Biochemist: The target is the putative antitermination protein Q of Escherichia coli: MRDIQMVLERWGAWAASGNTGVDYSPIAAGFKGLLPSTAKPRPACSDDDGLIIENCLTRLKKKKPDEYSLLVAHYLLRISKRQIARTRKKSEKAIRIEMQIAEGFIDGCLSMLGVRLEMDDWLPKKVKND

The starting minibinder is: GASLLRALRRIARAALDVDDGGFLAIRALIAVRQSGVTDEREQRRVLRRELRKLSPADRDELERAVIEAASKAPPSIQRLAARFIEDIRAVRQ

In silico complex, binder last:
Amino acid sequence: MRDIQMVLERWGAWAASGNTGVDYSPIAAGFKGLLPSTAKPRPACSDDDGLIIENCLTRLKKKKPDEYSLLVAHYLLRISKRQIARTRKKSEKAIRIEMQIAEGFIDGCLSMLGVRLEMDDWLPKKVKND
Amino acid sequence: GASLLRALRRIARAALDVDDGGFLAIRALIAVRQSGVTDEREQRRVLRRELRKLSPADRDELERAVIEAASKAPPSIQRLAARFIEDIRAVRQ
């Protein structure tokens, strides 16, 4: 079972490297002053994986731009869910639910594409609860 | 020369914000990558098989997206995009 949170963390590291050609500055401007000044480097995904995930994110952006900006803020810009909640004047619980919906959208896109990511061969899988 | 996979990656990157044409380019990349085929001639056979599955309207949208993406790319990538456009046109009936 794919761990979509780890997938998006790897995407965020890849996108932060500037390889995407996508302009994230409008979202970053909404969180100015909250951006981490330094952070531990995160391992990135491959270019192929990054392009696949970014394409799924573009579909989310067109349909639900607020959910798209949530994923970018958290996974690319490294803003905590608590800080996002303060900025949007929502409870942290509401942000967690919105994040899970957005994550589910990307996971669903990957499933419909039938894609096996390169990182699927080396990322830990989620432990089954049943 | 440059591989078909490299050309598809460059086109897909350039087409990230292009409508459904960008998504179709990603599907082509996935099909060739996941085939496991390394020979370029065989990769083109896989690519053309995927292109035949598209509706005529989807092939037109993909072609438009590839042309737009190529206009922003260096000449070496433009030449690879031209070959991809040839593939798109070759499967049209």
């Amino acid at each position: 079972m794919r761990d979509i949170q780890m997938v998006l963390e790897r995407w965020g590291a890849w996108a932060a490297s500037g390889n995407t050609g996508v302009d994230y500055s409008p979202i970053a401007a909404g969180f100015k002053g909250l951006l981490p000044s330094t952070a531990k480097p995160r391992p990135a995904c491959s270019d192929d994986d990054g392009l696949i995930i970014e394409n799924c994110l573009t579909r989310l952006k067109k349909k639900k731009p607020d959910e798209y900006s949530l994923l970018v803020a958290h996974y690319l810009l490294r803003i905590s869910k608590r800080q996002i909640a303060r900025t949007r004047k929502k409870s942290e619980k509401a942000i967690r639910i919105e994040m899970q919906i957005a994550e589910g959208f990307i996971d669903g896109c990957l499933s419909m594409l039938g894609v096996r990511l390169e990182m699927d061969d080396w990322l830990p899988k989620k432990v089954k609860n049943d | 020369g440059a591989s078909l996979l490299r050309a598809l990656r460059r086109i897909a990157r350039a087409a990230l914000d292009v409508d459904d044409g960008g998504f179709l380019a990603i599907r082509a990349l996935i099909a060739v990558r996941q085939s496991g085929v390394t020979d370029e001639r065989e990769q083109r056979r896989v690519l053309r098989r995927e292109l035949r599955k598209l509706s005529p309207a989807d092939r037109d949208e993909l072609e438009r997206a590839v042309i737009e993406a190529a206009s922003k790319a260096p000449p070496s990538i433009q030449r690879l995009a031209a070959r991809f456009i040839e593939d798109i046109r070759a499967v049209r009936q």

How does it sit on the target?

Structural biologist: The structures and every shift in binding are computed, with no measurement to confirm them. On binder helix 1, Arg9 and Arg13 form salt bridges with target Asp48 and Asp47, while Leu16 rests against target Leu51 and Glu54. In the following loop, Asp19 pairs with target Lys62. Helix 2 lays Phe23, Ile26 and Ile30 across a largely nonpolar patch that includes target Leu51, Ile52, Leu113 and Val115. Binder Arg33 and Gln34 both hydrogen-bond to the backbone of target Arg116.

Biochemist: Each step edits the best binder so far, which we'll call the reference. What does Arg33Leu do to affinity?

Structural biologist: It leaves predicted affinity about the same, so the reference stands. Leucine still touches target Asp48 but gives up the salt bridge to target Asp49 and the hydrogen bond to target Arg116. Those polar links seem to add little net benefit.

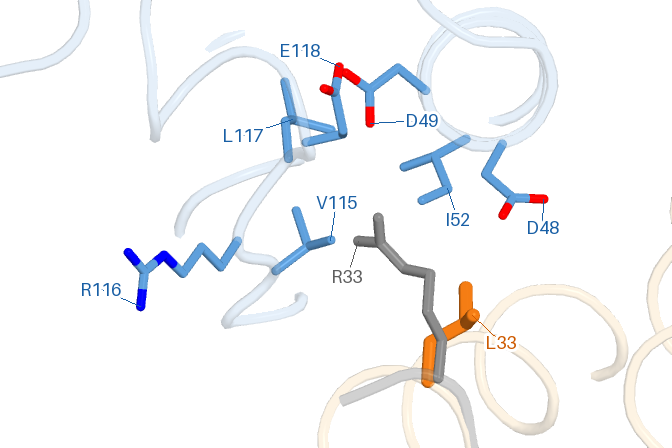
Arg33Leu near target Asp48, Asp49 and Arg116, with the old side chain gray, the new one orange and target residues blue. The close-ups each come from a single predicted structure, whose polar contacts are dashed; the discussion ignores those that don't recur across predictions.

Biochemist: Up, down or flat: how does Asp19Glu + Ile30Val affect binding?

Structural biologist: Up, by prediction, and this becomes the reference. Binder residue 19 trades its salt bridge with target Lys62 for a hydrogen bond from its own backbone. The smaller Val30 keeps target Val115 but lets go of Ile52 and Leu113, while binder Leu16 picks up target Asn55. These contacts don't clearly explain the gain, and neither edit can be credited alone.

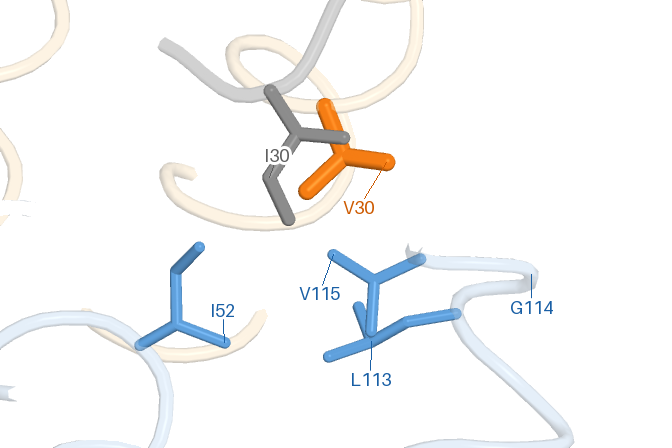
Ile30Val beside target Ile52, Leu113 and Val115.

Biochemist: Is Phe23Gly + Ile26Ala an improvement over the reference?

Structural biologist: No, it's a large predicted setback, with no reliable bound pose. In the reference, Phe23 lies against target Arg59 and Leu113, and Ile26 against target Leu51, Ile52, Asn55 and Leu113. Cutting back both probably hollows out the middle of the interface.

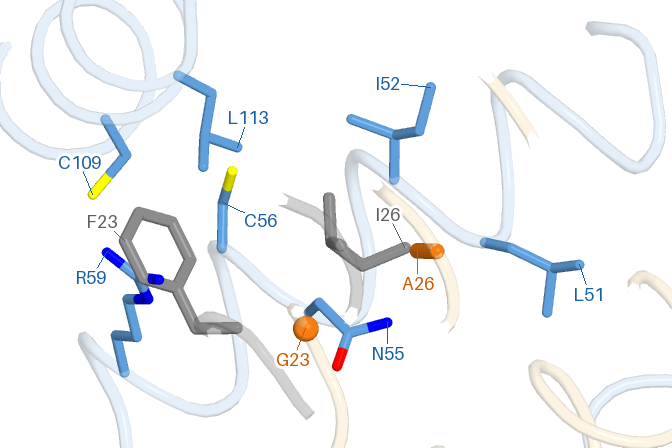
Phe23Gly + Ile26Ala facing target Leu51, Ile52, Asn55, Arg59 and Leu113.

Biochemist: What does Ile26Ser do by itself?

Structural biologist: It sharply reduces predicted affinity, and the binder's placement becomes uncertain. Isoleucine fits among target Leu51, Ile52 and Leu113, where a small, polar serine would presumably leave a gap and be costly to bury.

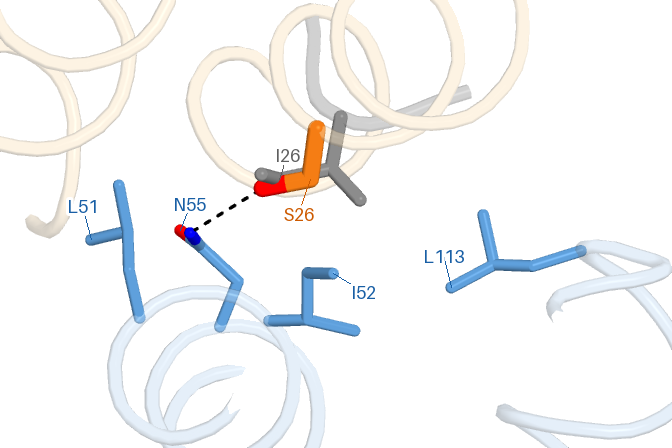
Ile26Ser among target Leu51, Ile52, Asn55 and Leu113.

Biochemist: Which way does binding go with Gly22Thr?

Structural biologist: Far down in the prediction, with no trustworthy pose to inspect. Gly22, on helix 2, only grazes target Asn55. My inference is that the close approach leaves no room for a branched side chain, or that the binder's backbone needs glycine there.

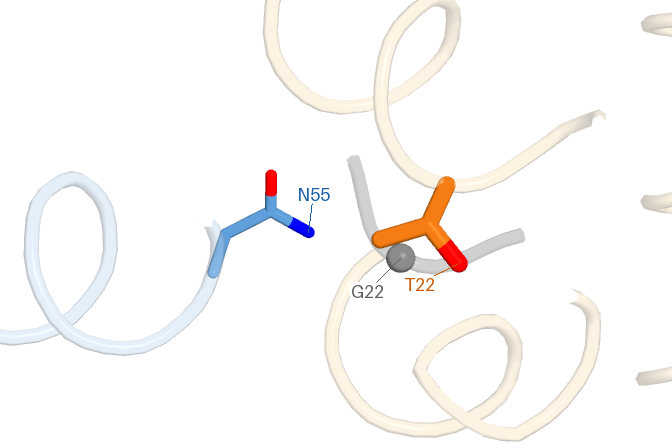
Gly22Thr next to target Asn55.

Biochemist: Does Leu29Phe improve on the reference?

Structural biologist: Yes, it's a large predicted improvement, and it is carried forward. Leucine at this helix 2 position has no lasting contact with the target. The phenyl ring reaches target Asp48 and Ile52, and binder Val30 now meets that isoleucine too. The ring plausibly extends the buried patch, outweighing a lost hydrogen bond between the backbone of binder Phe23 and target Asn55.

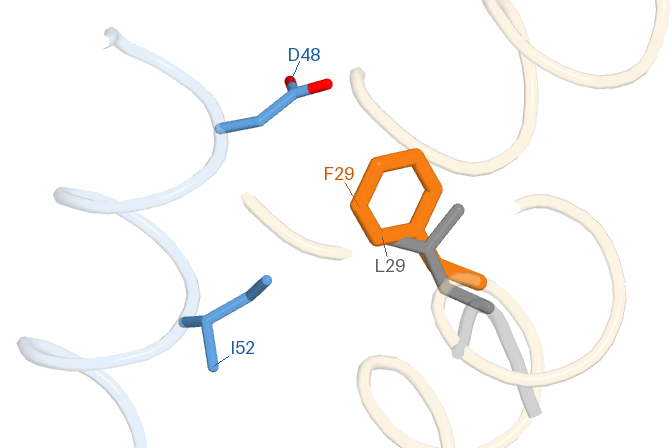
Leu29Phe with target Asp48 and Ile52.

Biochemist: What happens to affinity with Ile85Val?

Structural biologist: It is predicted to stay about level, so the edit isn't kept. The position is on helix 5, and neither side chain engages the target.

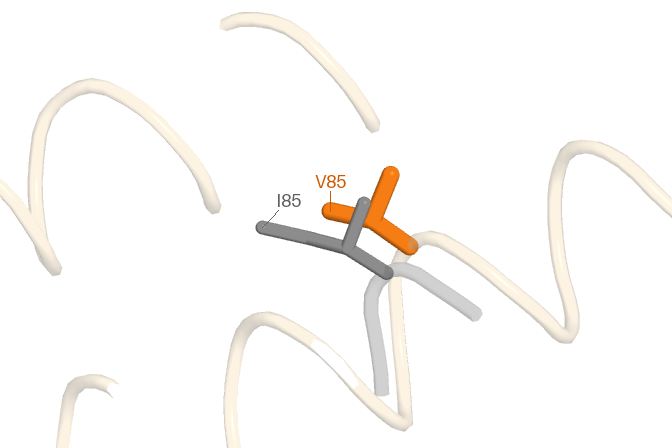
Ile85Val, with no target residue near enough to show.

Biochemist: Up, down or flat for Arg13Gly?

Structural biologist: Down, as modelled. In the reference, Arg13 hydrogen-bonds to the backbone of target Asn19 and Thr20 and leans on target Thr20 and Leu51. Glycine merely brushes that leucine, and binder Arg9 shifts toward target Asp47. Losing the hold on the target's loop is a likely cause, though glycine may also loosen helix 1.

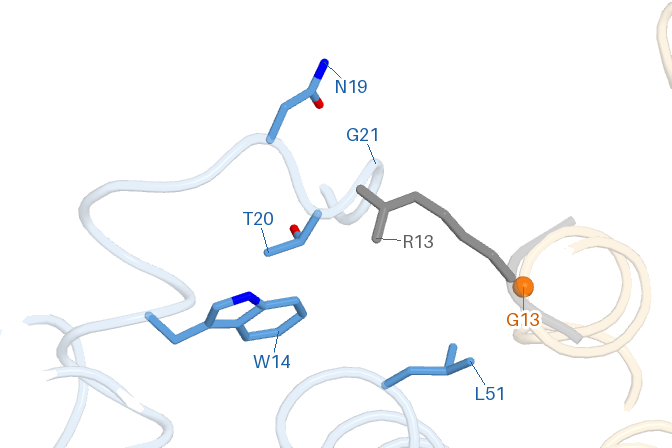
Arg13Gly near target Asn19, Thr20 and Leu51.

Biochemist: Is Arg48Tyr any better than the reference?

Structural biologist: No, it's predicted to be on par and isn't adopted. Binder position 48 is on helix 3, where neither arginine nor tyrosine makes sustained contact with the target.

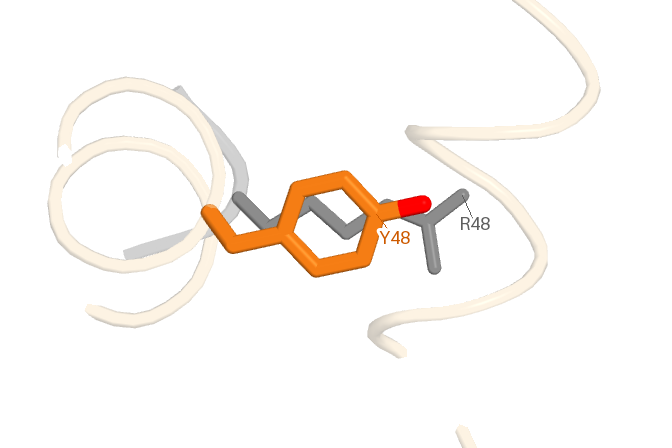
Arg48Tyr, with no target residue within drawing range.

Biochemist: What does Ala15Leu + Asp17Val do to affinity?

Structural biologist: It raises predicted affinity, and both edits join the reference. Asp17 only skims target Thr58, and neither new side chain on helix 1 holds the target. Elsewhere, binder Ala12 meets target Leu51 and binder Glu19 pairs with target Lys61, while binder Asp20 loses a salt bridge to target Arg59. The helix and loop may settle differently, but the contacts offer no direct explanation, and the two edits' effects can't be separated.

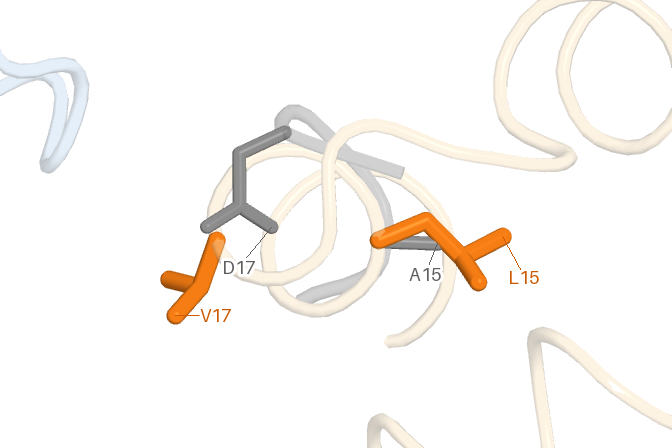
Ala15Leu + Asp17Val, with the old binder overlaid on the new pose and no target residue close enough to draw.

Biochemist: Does binding rise, fall or hold with Glu19Trp + Glu61Thr?

Structural biologist: It falls steeply in the prediction. Binder Glu19 lies against target Lys61 and pairs with its charge, whereas tryptophan just grazes target Thr58. On helix 4, threonine loses Glu61's faint contact with target Lys62. Removing two acids near these lysines probably weakens the attraction, though each edit's share is unknown.

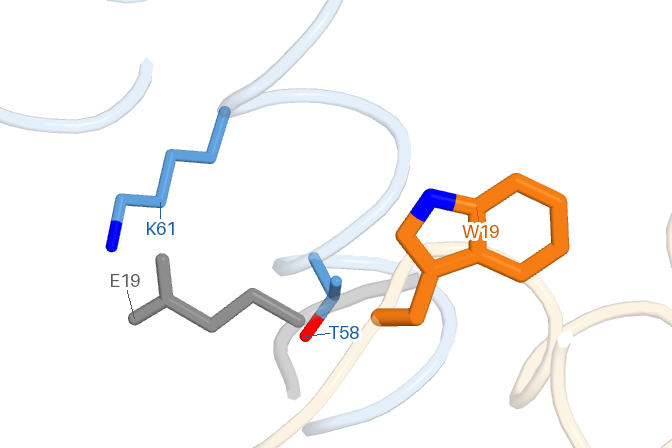
Glu19Trp beside target Thr58 and Lys61.

Biochemist: Is Leu16Asn + Asp20Pro an improvement?

Structural biologist: No, predicted binding is weaker. Leu16 covers target Val22, Glu54 and Asn55; asparagine instead touches target Leu51 and hydrogen-bonds to Asn55. Proline removes Asp20's salt bridge with target Lys62, and binder Glu19 loses its own with target Lys61. The new hydrogen bonding apparently can't make up for a less greasy contact and an altered loop.

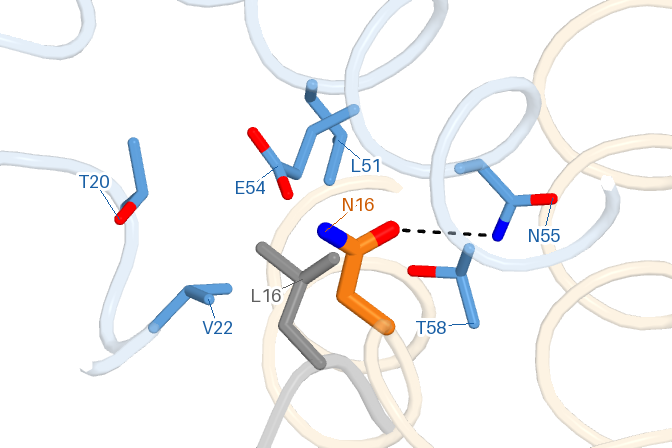
Leu16Asn among target Val22, Leu51, Glu54 and Asn55.

Biochemist: How does affinity respond to Phe23Val + Val30Phe?

Structural biologist: It is expected to drop greatly, and no dependable pose emerges. Phe23 by now nestles among target Cys56, Arg59, Cys109, Met112 and Leu113, while Val30 meets target Ile52 and Val115. Valine may underfill the first site, and phenylalanine may crowd the second.

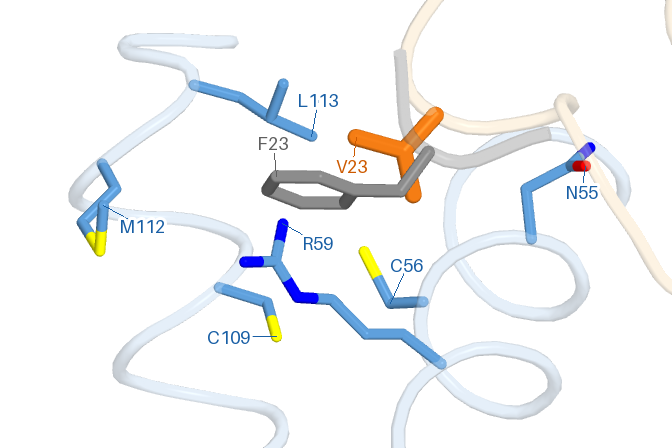
Phe23Val facing target Cys56, Arg59, Cys109, Met112 and Leu113.

Biochemist: Up, down or flat with Arg13Phe + Gln34Leu?

Structural biologist: Far down, by prediction, with the binding arrangement unresolved. Arg13 has only glancing contacts in this reference, but Gln34 hydrogen-bonds to the backbone of target Gly114 and Arg116. Leucine's side chain can't do that, which could explain the loss, although the new ring on helix 1 may also be responsible.

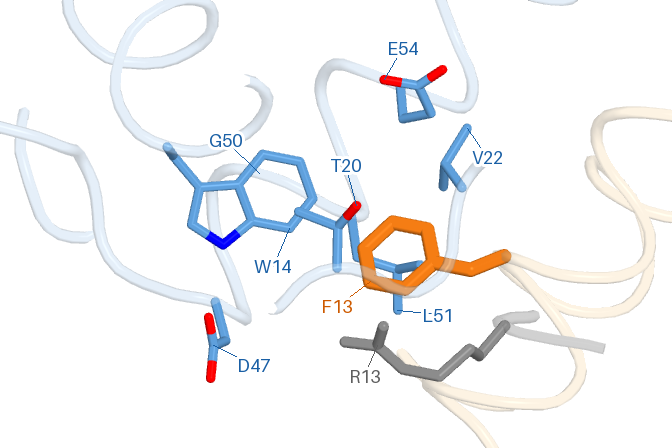
Arg13Phe near target Trp14, Thr20 and Leu51.

Biochemist: Does Leu16Thr + Ile26Ser beat the reference?

Structural biologist: No, it's predicted to be much worse. Thr16 keeps target Glu54 and makes a backbone hydrogen bond to target Thr58, but loses target Val22 and Asn55. Ser26 swaps all of isoleucine's packing for a hydrogen bond to target Asn55. Since Ile26Ser alone is so damaging in the earlier step, it could account for much of this.

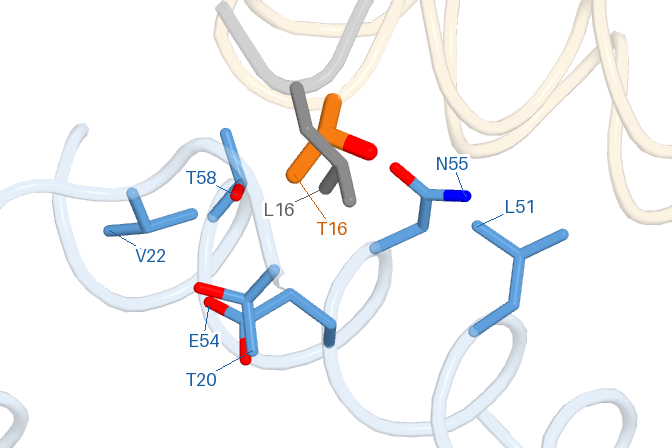
Leu16Thr with target Val22, Glu54, Asn55 and Thr58.

Biochemist: What does Phe23Thr + Phe29Lys do to affinity?

Structural biologist: It greatly reduces computed affinity, and the pose shifts. Thr23 hydrogen-bonds to target Asn55 and Arg59 but no longer reaches target Cys56, Cys109 or Met112. Lys29 forms a salt bridge with target Asp48 and touches target Leu51 in place of Ile52. Reasonable polar pairings seem a poor exchange for the two rings.

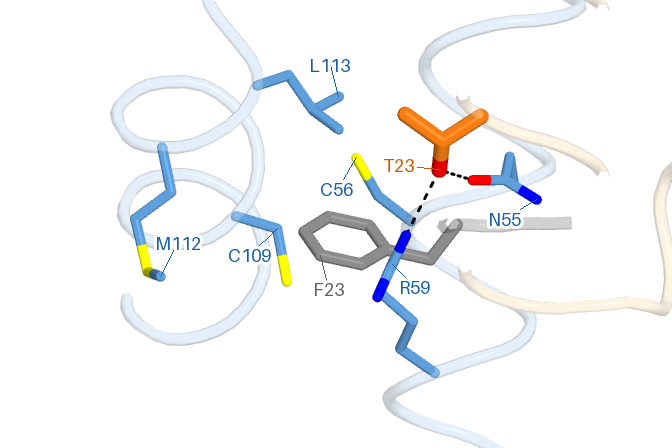
Phe23Thr beside target Asn55, Arg59 and Leu113.

Biochemist: Which direction does Phe23Ser + Gly36Asp take binding?

Structural biologist: Down, in the model. Serine leaves the ring's pocket unfilled and scarcely reaches target Asn55 and Arg59. Binder position 36, in a loop, has no stable target contact before or after, so the missing ring is the likelier cause.

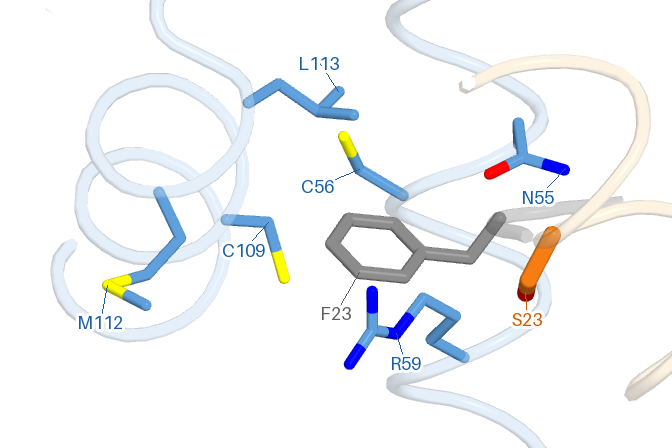
Phe23Ser near target Asn55, Cys56, Arg59 and Met112.

Biochemist: Is Phe23Asn alone an improvement?

Structural biologist: No, it's a predicted step backward. Of the ring's partners, asparagine retains only target Arg59, and binder Glu19 also loses target Lys61. This single edit supports the idea that the pocket prefers a large nonpolar group.

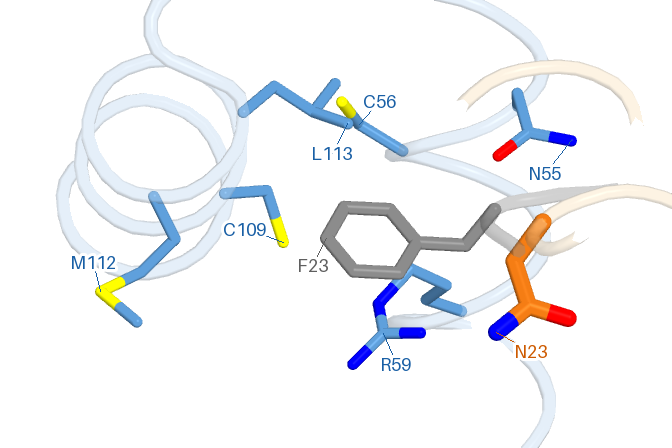
Phe23Asn with target Cys56, Arg59, Cys109 and Leu113.

Biochemist: What does Arg9Ala do to affinity?

Structural biologist: It leaves predicted affinity roughly unchanged, and the reference stays. Arg9 rests on target Asp48 and Leu51 and forms a salt bridge with the aspartate; alanine hardly reaches either. Binder Arg33 loses its bridge to target Asp48 as well, so these pairs seem dispensable, perhaps because water competes for them.

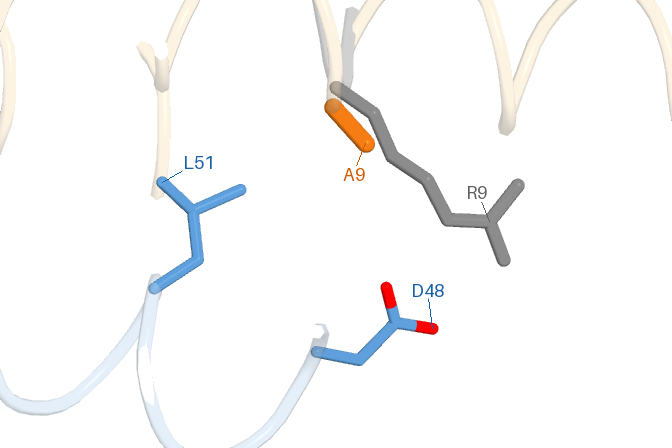
Arg9Ala next to target Asp48 and Leu51.

Biochemist: Which design comes out best overall?

Structural biologist: The one carrying Ala15Leu + Asp17Val + Asp19Glu + Leu29Phe + Ile30Val. It is predicted to bind far better than the start, with a confidently modelled interface. Its sequence is: GASLLRALRRIARALLVVEDGGFLAIRAFVAVRQSGVTDEREQRRVLRRELRKLSPADRDELERAVIEAASKAPPSIQRLAARFIEDIRAVRQ

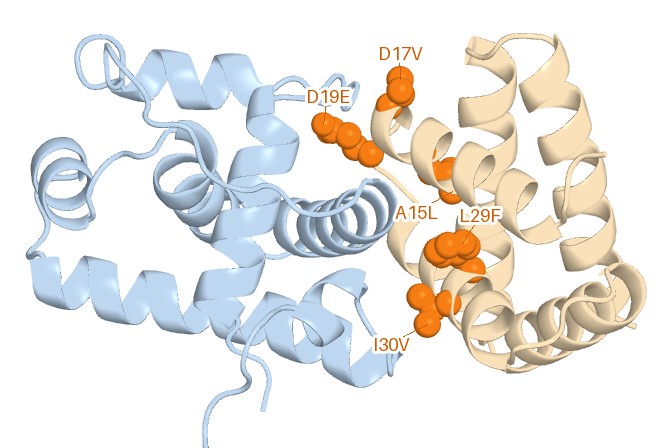
The whole final complex, with the target pale blue, the binder pale orange and side chains that differ from the start as orange spheres.

Biochemist: So what does this target want from a binder?

Structural biologist: The predictions favor a nonpolar face on helix 2. That means an aromatic ring at binder position 23 for the pocket around target Cys56, Cys109, Met112 and Leu113, isoleucine at 26 against target Leu51 and Ile52, and phenylalanine at 29 reaching target Asp48 and Ile52. They also favor glycine at binder position 22 and accommodate valine at 30.

Around that core, they favor keeping binder Arg13 near the target's loop. The support for binder Leu16, for acids at 19 and 20 facing target Lys61 and Lys62, and for binder Gln34 against the target backbone comes from paired edits and is less certain. The same holds for binder Leu15 and Val17, which appear to act indirectly. The salt bridges from binder Arg9 and Arg33 look optional.

The predictions argue against shrinking the large core side chains or making them polar, even for a new hydrogen bond or salt bridge, and against adding bulk at binder position 22 or stripping the acids from the binder's loop.